# Fitting a minibinder to an Rrf2 family regulator

A surface that mixes greasy and charged side chains poses a chemical problem. A binder gains by covering the hydrocarbon, but every polar group it buries gives up water and needs a new partner. Our target, an Rrf2 family transcriptional regulator from Acetobacteraceae, offers such a site, with aromatic and aliphatic residues lying among lysine, arginine and histidine. All structures and outcomes here come from computation, not from experiment.

The target sequence: MRLLASTDFALRILLKLGEDPARQLSTEELSAGIGVPRNHVQKIVQYLATAGLVRTQRGARGGVTLARPASEIRIGAVVRRLEAGQALVECFRADGGACCFSPTCRLAGTLGDAREAFMAVLDRTSLAACLTPLQHFVDDGPL

The starting binder, 77 residues long: SEKEEILREYGLDIEVLKTGDREAIVEEVKKAIKNGDKPINMDILVIISDYLEEEAGMSKDDALQLYFRLFDILMNQ

Predicted structure:
């Protein structure tokens, strides 16, 4: 099982926002915080906003925040949305792929079960469950 | 359009992009990455996504999902 790099980055963005949900972070701050180019972060944030996971605000005091509580964000829902249209193997493609064993392949059935087991763990996991305690003594806020 | 002109310079067939067929577009971009005179970079992927949404009738959600697939292809070639 391989996730798209952008799925990993989206999860990192959500974790970063969840560390202090009251604090708005700019795309520049997110880019620096997760080590991903700013223009790519902008695309991920746009997507997360269309999914109702983040809120963006324009202007000099603008930034990105979670659109709902971290306890209501399912990791599996994020992964399913970003991985939409990706097949685990050839025979899971919408066109059936190039696999000549597709209709009766027991391996495809087993791989499907493994995929659902992987997703079941993520579906029952909230973003909140993945967060660490907020307070860091070194960076206690802007002042 | 200006985006079409740029994309043609990078070896992309605009008529394929206009189809809105995700798999055809992915294959077109893969060909341009391998065989194009100008190397495809992240800025071109952004232009592809914006073009598909703004000028080729693809929904914002679909254009962004396609962008993430293309980014993964570019970074893992």
């Amino acid at each position: 099982m391989r996730l798209l790099a952008s799925t990993d980055f989206a999860l990192r963005i959500l974790l970063k926002l969840g560390e202090d949900p009251a604090r708005q972070l700019s795309t520049e701050e997110l880019s620096a915080g997760i080590g991903v180019p700013r223009n790519h972060v902008q695309k991920i944030v746009q997507y997360l906003a269309t999914a109702g996971l983040v809120r963006t605000q324009r202007g000099a005091r603008g930034g990105v925040t979670l659109a709902r509580p971290a306890s209501e964000i399912r990791i599996g829902a994020v992964v399913r949305r970003l991985e939409a249209g990706q097949a685990l193997v050839e025979c899971f493609r919408a066109d059936g792929g190039a696999c000549c064993f597709s209709p009766t392949c027991r391996l495809a059935g087993t791989l499907g079960d493994a995929r659902e087991a992987f997703m079941a763990v993520l579906d029952r996991t909230s973003l909140a469950a993945c967060l660490t305690p907020l307070q860091h003594f070194v960076d206690d806020g802007p002042l | 359009s200006e985006k079409e002109e740029i994309l043609r310079e990078y070896g992309l067939d605009i008529e394929v992009l206009k189809t809105g067929d995700r798999e055809a577009i992915v294959e077109e971009v893969k060909k341009a990455i391998k065989n194009g005179d100008k190397p495809i970079n992240m800025d071109i992927l952004v232009i592809i996504s914006d073009y598909l949404e703004e000028e080729a009738g693809m929904s914002k959600d679909d254009a962004l999902q396609l962008y993430f697939r293309l980014f993964d292809i570019l970074m893992n070639q």

The binder docks through its fourth and fifth helices. Helix 4 meets target Pro37, Asn39, His40 and Lys43, while helix 5 stretches from target Thr50 and Tyr47 across to Phe9 and Leu4. Each round makes a pair of edits to the template, the best binder so far.

Round 1. Glu23→Arg with Tyr67→Ala is a predicted regression from the template, and yields no trustworthy pose. Binder Glu23, on helix 3, has no steady contact to lose, but Tyr67 hydrogen-bonds to target His40 and lies against His40 and Lys43. Alanine offers neither ring nor hydroxyl, making it the likelier culprit.

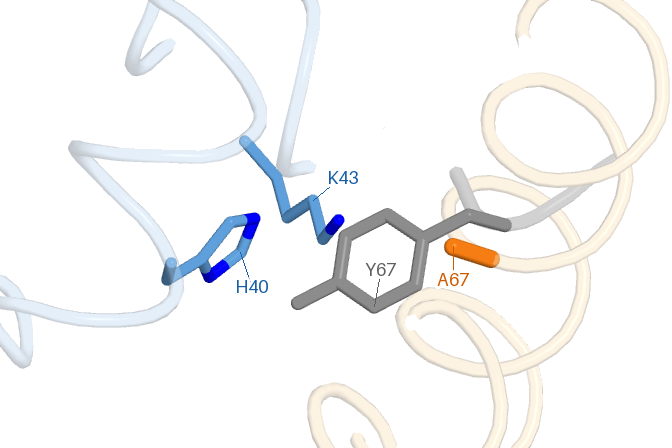
Tyr67→Ala beside target His40 and Lys43, with the old side chain in gray, the new one in orange and target residues in blue. These views use one predicted model apiece and draw its polar contacts as dashes; the text follows the consensus of the predictions, so the two can differ.

Round 2. Swap in Leu64→Pro and Phe68→Leu, and the binder is predicted to end up weaker. Both sit on helix 5. Proline, a poor helix former, gives up target Lys43. Leucine at 68 keeps target Ser6, Ile44 and Tyr47 but misses His40, Lys43 and Leu82, which the broader ring reaches. Binder Asp72 gains hydrogen bonds to target Ser6, but Asp61 loses its salt bridge to target Arg81.

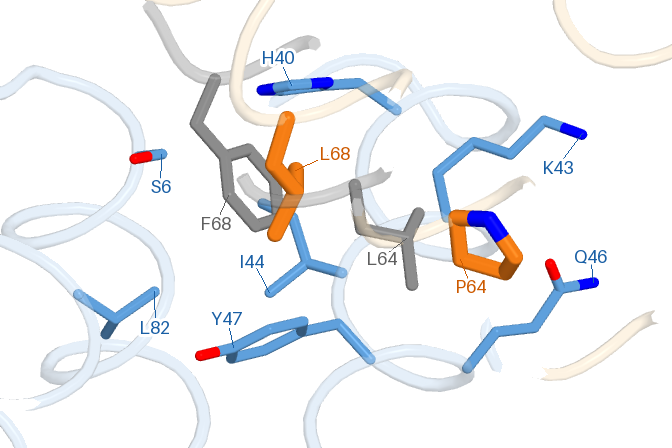
Phe68→Leu and Leu64→Pro among target Ser6, His40, Lys43, Ile44, Gln46, Tyr47 and Leu82.

Round 3. The binder with Leu64→His and Phe71→Asn is expected to underperform the template badly, and cannot be placed reliably. In the template, Leu64 rests on target Lys43, Gln46 and Tyr47, and Phe71 on target Phe9 and His40. Both replacements are more polar, so burying them probably costs more than it returns.

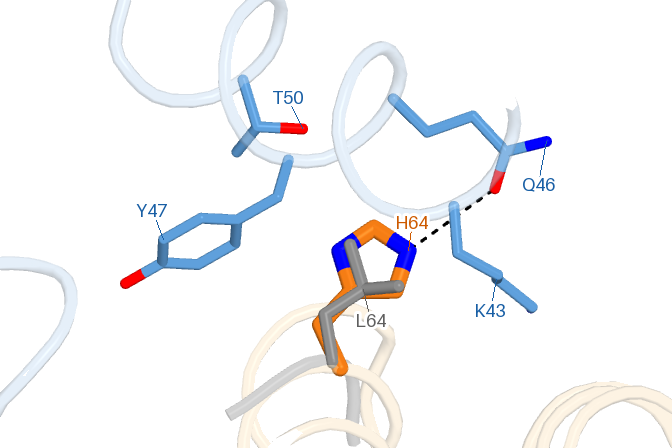
Leu64→His near target Lys43, Gln46, Tyr47 and Thr50.

Round 4. The Glu23→Gln, Phe71→Leu mutant is predicted to bind far less avidly than the template, again without a dependable pose. Since Glu23 has no steady partner, suspicion falls on position 71. Leucine is still hydrophobic, which suggests that target Phe9 and His40 prefer the flat face of a ring.

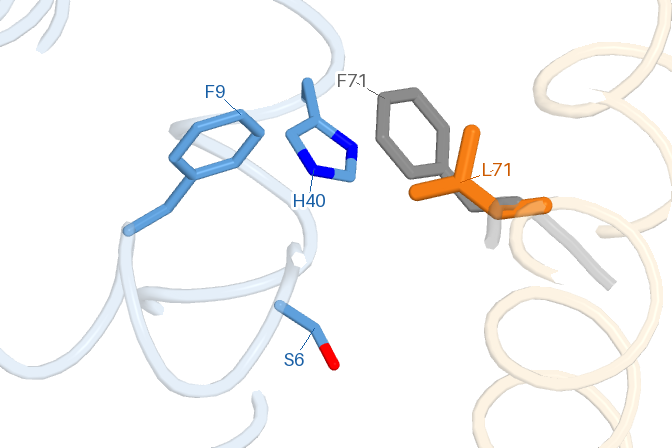
Phe71→Leu near target Ser6, Phe9 and His40.

Round 5. Gln65→Tyr with Asp72→Leu is a large computed regression, and the docking becomes uncertain. Binder Gln65 leans on target Tyr47 and hydrogen-bonds to it, while Asp72 touches target Leu4 and accepts a hydrogen bond from the backbone of Ala5. Leucine cannot make that bond, and tyrosine may be too bulky at 65.

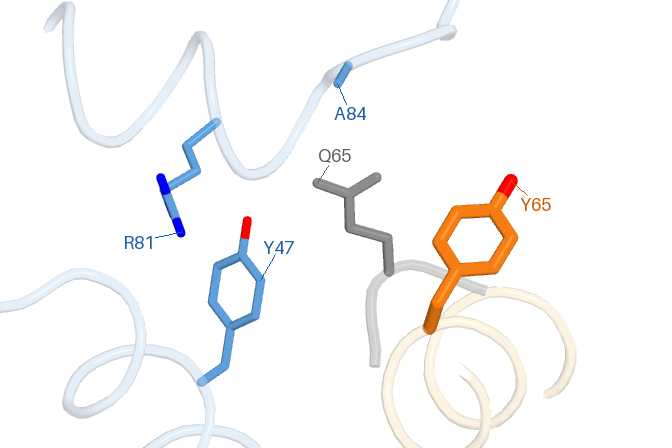
Gln65→Tyr near target Tyr47, Arg81 and Ala84.

Round 6. Put in Phe71→Tyr and Asp72→Glu, and the model gives a stronger binder. Tyr71 still covers target Phe9 and His40, and Glu72 keeps both Leu4 and the bond to the Ala5 backbone. The ring and the carboxylate survive, but unchanged partners explain neither the gain nor which edit supplies it. Both edits enter the template.

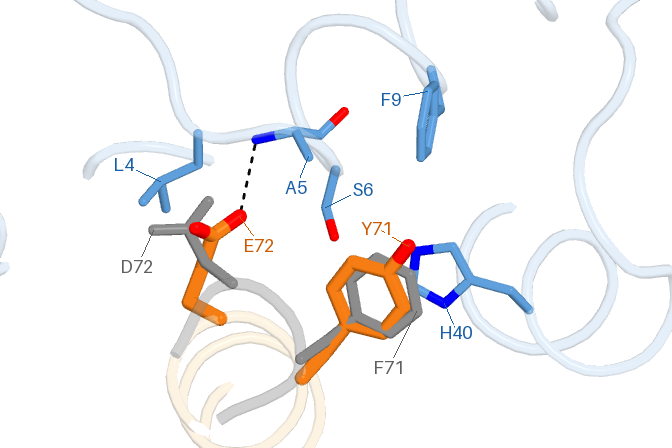
Phe71→Tyr and Asp72→Glu beside target Leu4, Ala5, Ser6, Phe9 and His40.

Round 7. The binder with Gln65→Ser and Glu72→Leu falls far short of the template in the prediction. Serine loses target Tyr47, and leucine keeps Leu4 but drops the Ala5 hydrogen bond. Binder Phe68 also leaves target Leu82, Tyr71 leaves Phe9, and the Arg81 salt bridge breaks. As in round 5, position 72 loses its acid while 65 changes too, so the blame cannot be divided.

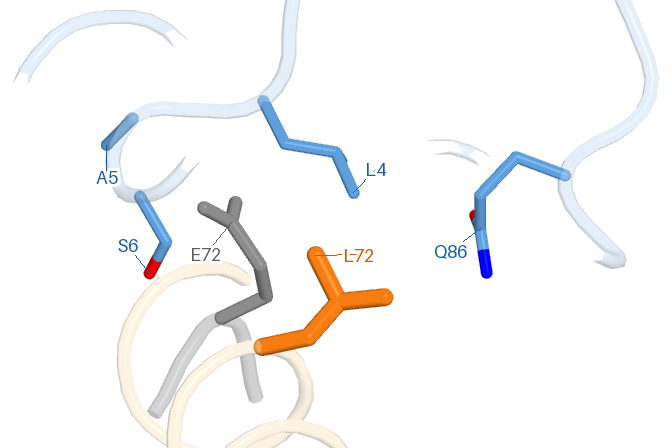
Glu72→Leu near target Leu4, Ala5, Ser6 and Gln86.

Round 8. The Leu64→Phe, Glu72→Asp mutant should bind less avidly than the template, according to the model. Both residues keep their partners, yet binder Asp43 loses its hydrogen bond to target Asn39, Val46 leaves target Lys43, and Gln65 leaves Tyr47. The larger ring may be nudging its neighbours away. Target Arg93 gains a salt bridge with binder Glu23 but also comes close to the like charge of binder Arg69.

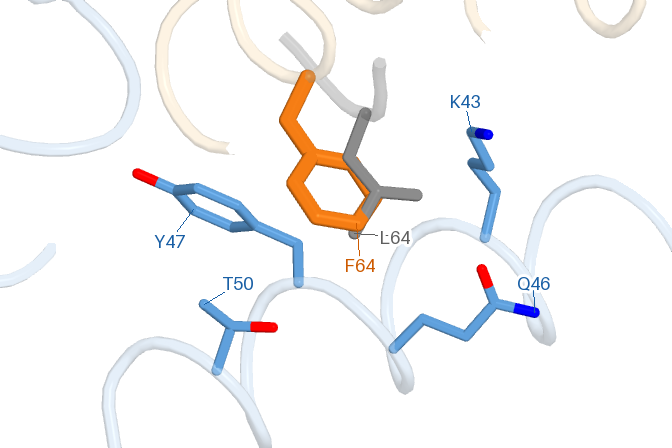
Leu64→Phe against target Lys43, Gln46, Tyr47 and Thr50.

Round 9. Gln65→Glu with Tyr67→Phe is a steep predicted step down, with no convincing pose. Small edits can change a lot of chemistry: glutamate puts a charge where glutamine rests on target Tyr47, and phenylalanine lacks the hydroxyl available to bond with target His40. Either could be responsible.

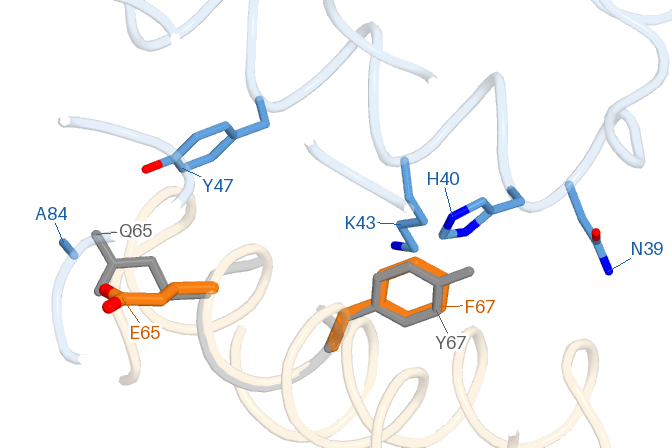
Tyr67→Phe and Gln65→Glu, with the variant laid onto the earlier design's pose, near target Asn39, His40, Lys43, Tyr47 and Ala84.

Round 10. Swap in Asp43→Gly and Tyr71→Asn, and predicted binding becomes much weaker, with the binder's position in doubt. Glycine removes the side chain that hydrogen-bonds to target Asn39 and may loosen helix 4. Asparagine takes away the ring over target Phe9 and His40, echoing rounds 3 and 4.

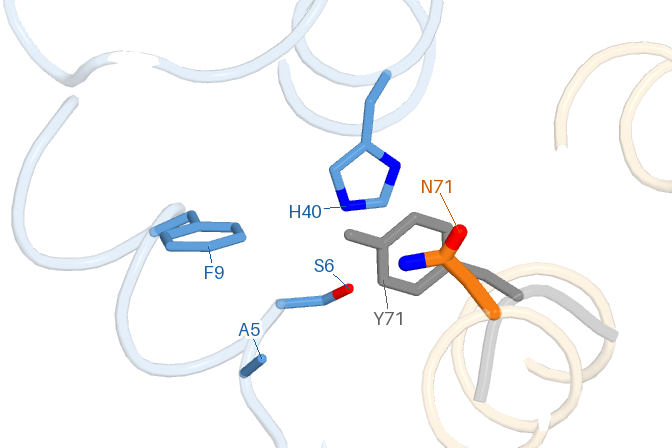
Tyr71→Asn near target Ala5, Ser6, Phe9 and His40.

Round 11. The binder with Leu64→Ala and Asn76→Asp is modelled as underperforming the template. Alanine holds target Tyr47 but no longer reaches Lys43 or Gln46, and binder Lys60, Gln65 and Phe68 also shed contacts. Asn76 only grazes target Arg2, and aspartate finds no steady partner, so thinner packing around 64 is the more plausible cause.

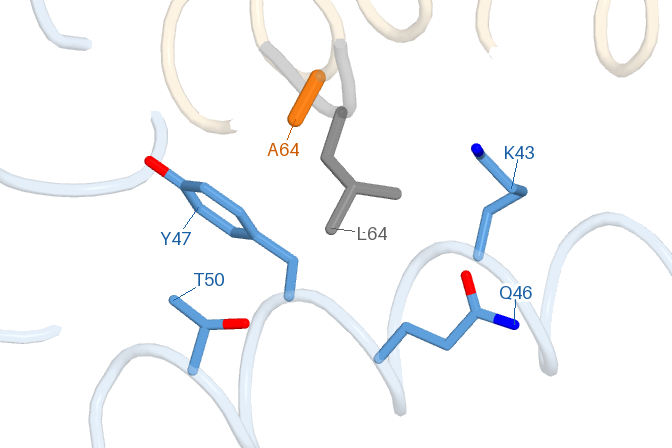
Leu64→Ala beside target Lys43, Gln46, Tyr47 and Thr50.

Round 12. The Lys31→Arg, Asp61→Leu mutant is predicted to bind far more avidly than the template. Position 31, on helix 3, makes no steady contact before or after. Position 61, on helix 5, trades its salt bridge with target Arg81 for packing against Tyr47 and Leu82. Exposed salt bridges compete with water, so covering this hydrophobic patch is probably worth more, though the edit is not tested alone. The pose also shifts: binder Ser49 now hydrogen-bonds to target Lys43 and Glu53 forms a salt bridge with it, while Leu64 leaves target Gln46 and Gln65 leaves Tyr47. Both edits carry forward.

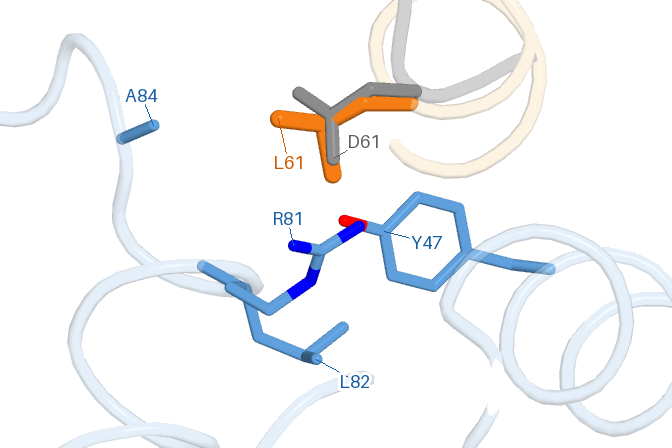
Asp61→Leu, with the old binder laid onto the new pose, near target Tyr47, Arg81, Leu82 and Ala84.

Round 13. Met42→Tyr with Asp50→Glu is a large predicted regression from the new template. On helix 4, flexible Met42 fits against target Pro37 and Asn39, whereas tyrosine merely brushes Asn39. Glutamate keeps the charge of Asp50 but loses its salt bridge to target Lys43, suggesting that reach matters as well as charge.

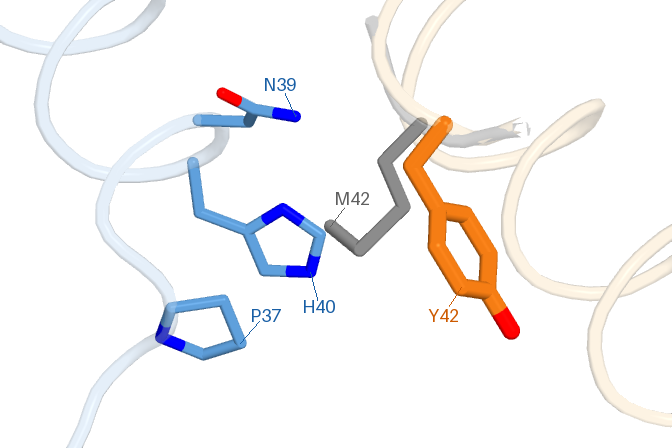
Met42→Tyr near target Pro37, Asn39 and His40.

Round 14. Introduce Lys60→Phe and Leu64→Met, and the binder is expected to end up much weaker. Binder Lys60 lies along target Tyr47 and Thr50, but phenylalanine keeps only Thr50. Methionine retains target Lys43, Ile44 and Tyr47 while losing Ser6, which Leu64 reaches in the shifted pose. Hydrophobicity alone seems a poor substitute for shape.

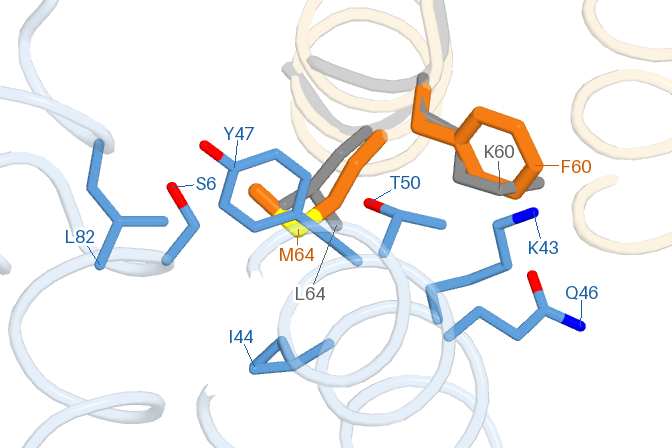
Leu64→Met and Lys60→Phe among target Ser6, Lys43, Ile44, Gln46, Tyr47, Thr50 and Leu82.

Round 15. The binder with Asp43→Glu and Phe68→Ala trails the template by a wide computed margin. Phe68 spans target Ala5, Ser6, Phe9, His40 and Ile44, while alanine only skims Ser6, probably leaving a hollow. Glutamate fails to keep the hydrogen bond to target Asn39, and binder Tyr67 loses a hydrogen bond to His40.

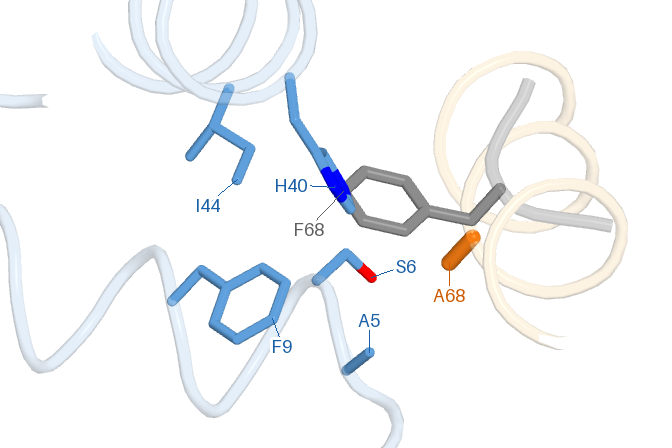
Phe68→Ala among target Ala5, Ser6, Phe9, His40 and Ile44.

Round 16. The Asp43→Tyr, Lys60→Gln mutant should, by prediction, bind less avidly than the template. Gln60 keeps the packing of lysine and adds hydrogen bonds to target Thr50 and the Gln46 backbone. Tyr43, however, loses the bond to target Asn39, and binder Glu53 loses its salt bridge to target Lys43. Those losses on helix 4 may mask a useful edit at 60.

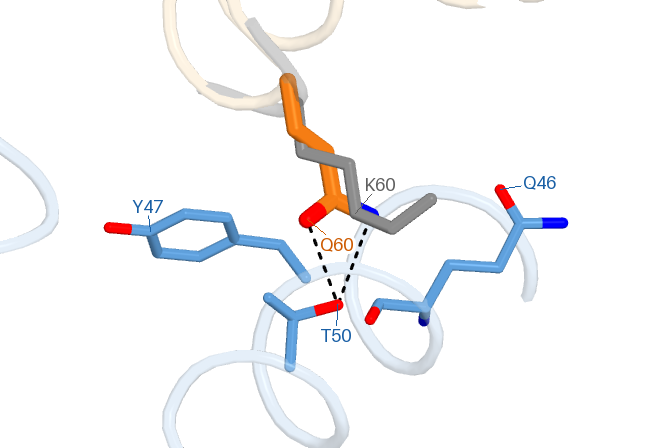
Lys60→Gln beside target Gln46, Tyr47 and Thr50.

Round 17. Leu61→Phe with Gln65→Ile brings essentially no predicted change, and the template stays. Phenylalanine keeps target Tyr47 and Leu82 and adds Ala84. Gln65 now rests on target Leu4 and hydrogen-bonds to the Leu82 backbone, whereas isoleucine makes only glancing contact. A gain may be cancelling a loss, or both edits may matter little.

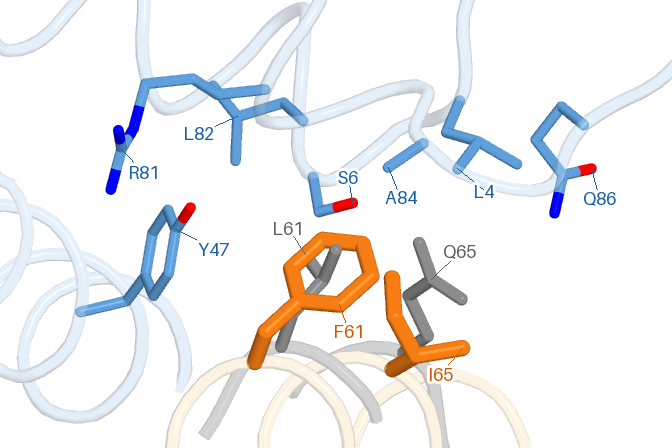
Leu61→Phe and Gln65→Ile near target Leu4, Ser6, Tyr47, Arg81, Leu82, Ala84 and Gln86.

Round 18. Swap in Val46→Ala and Gln65→Ser, and the model yields a far weaker binder. Valine on helix 4 packs against target Asn39 and Lys43, but alanine scarcely reaches Lys43. Serine loses both target Leu4 and the Leu82 backbone. Binder Lys60, Leu61 and Leu64 give up contacts too, as though shortening both side chains loosens the wider fit.

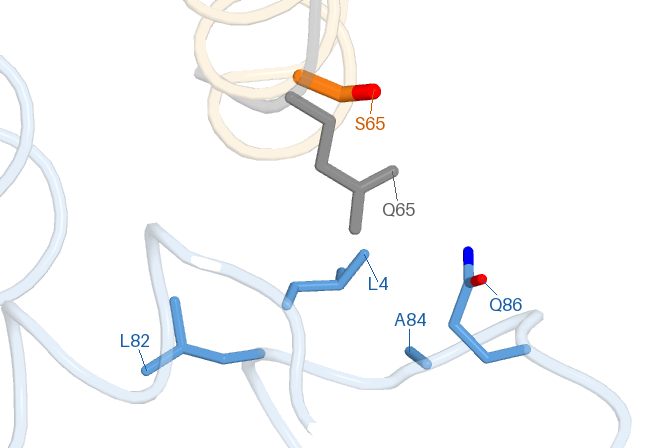
Gln65→Ser near target Leu4, Leu82, Ala84 and Gln86.

The best design overall comes from round 12. It carries Lys31→Arg, Asp61→Leu, Phe71→Tyr and Asp72→Glu, has a confidently modelled interface, and is predicted to bind far better than the starting design.

The final sequence: SEKEEILREYGLDIEVLKTGDREAIVEEVKRAIKNGDKPINMDILVIISDYLEEEAGMSKLDALQLYFRLYEILMNQ

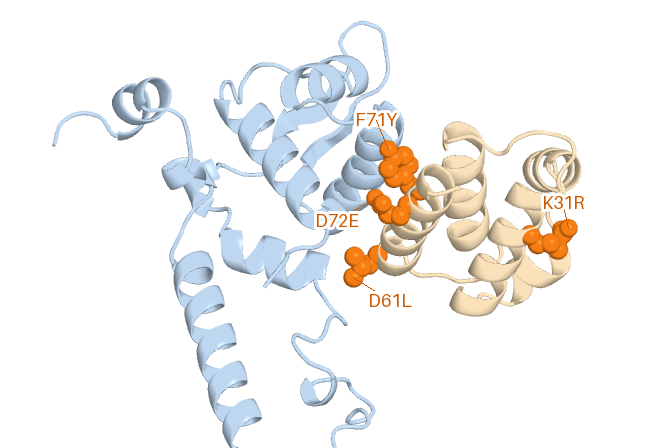
The whole final complex, with the target in pale blue, the binder in pale orange and the side chains that differ from the start as orange spheres.

So what does this target want? Because the edits come in pairs, each preference is an inference. On binder helix 5, the predictions favor a sizeable hydrophobic residue, leucine or perhaps phenylalanine, at 61 over target Tyr47 and Leu82. They favor leucine at 64 against target Lys43, Ile44 and Tyr47, tyrosine at 67 to bond with His40, phenylalanine at 68 between Phe9, His40 and Ile44, and an aromatic ring at 71 beside His40. Glutamine at 65 and an acid at 72 look worth keeping, on less clear evidence.

On helix 4, the predictions favor Met42 and Val46 for packing, Asp43 to bond with target Asn39, and Ser49, Asp50 and Glu53 around target Lys43. They argue against stripping the rings from helix 5, changing Leu64, shrinking side chains to alanine or serine, and assuming that a longer acid can replace aspartate at 43 or 50.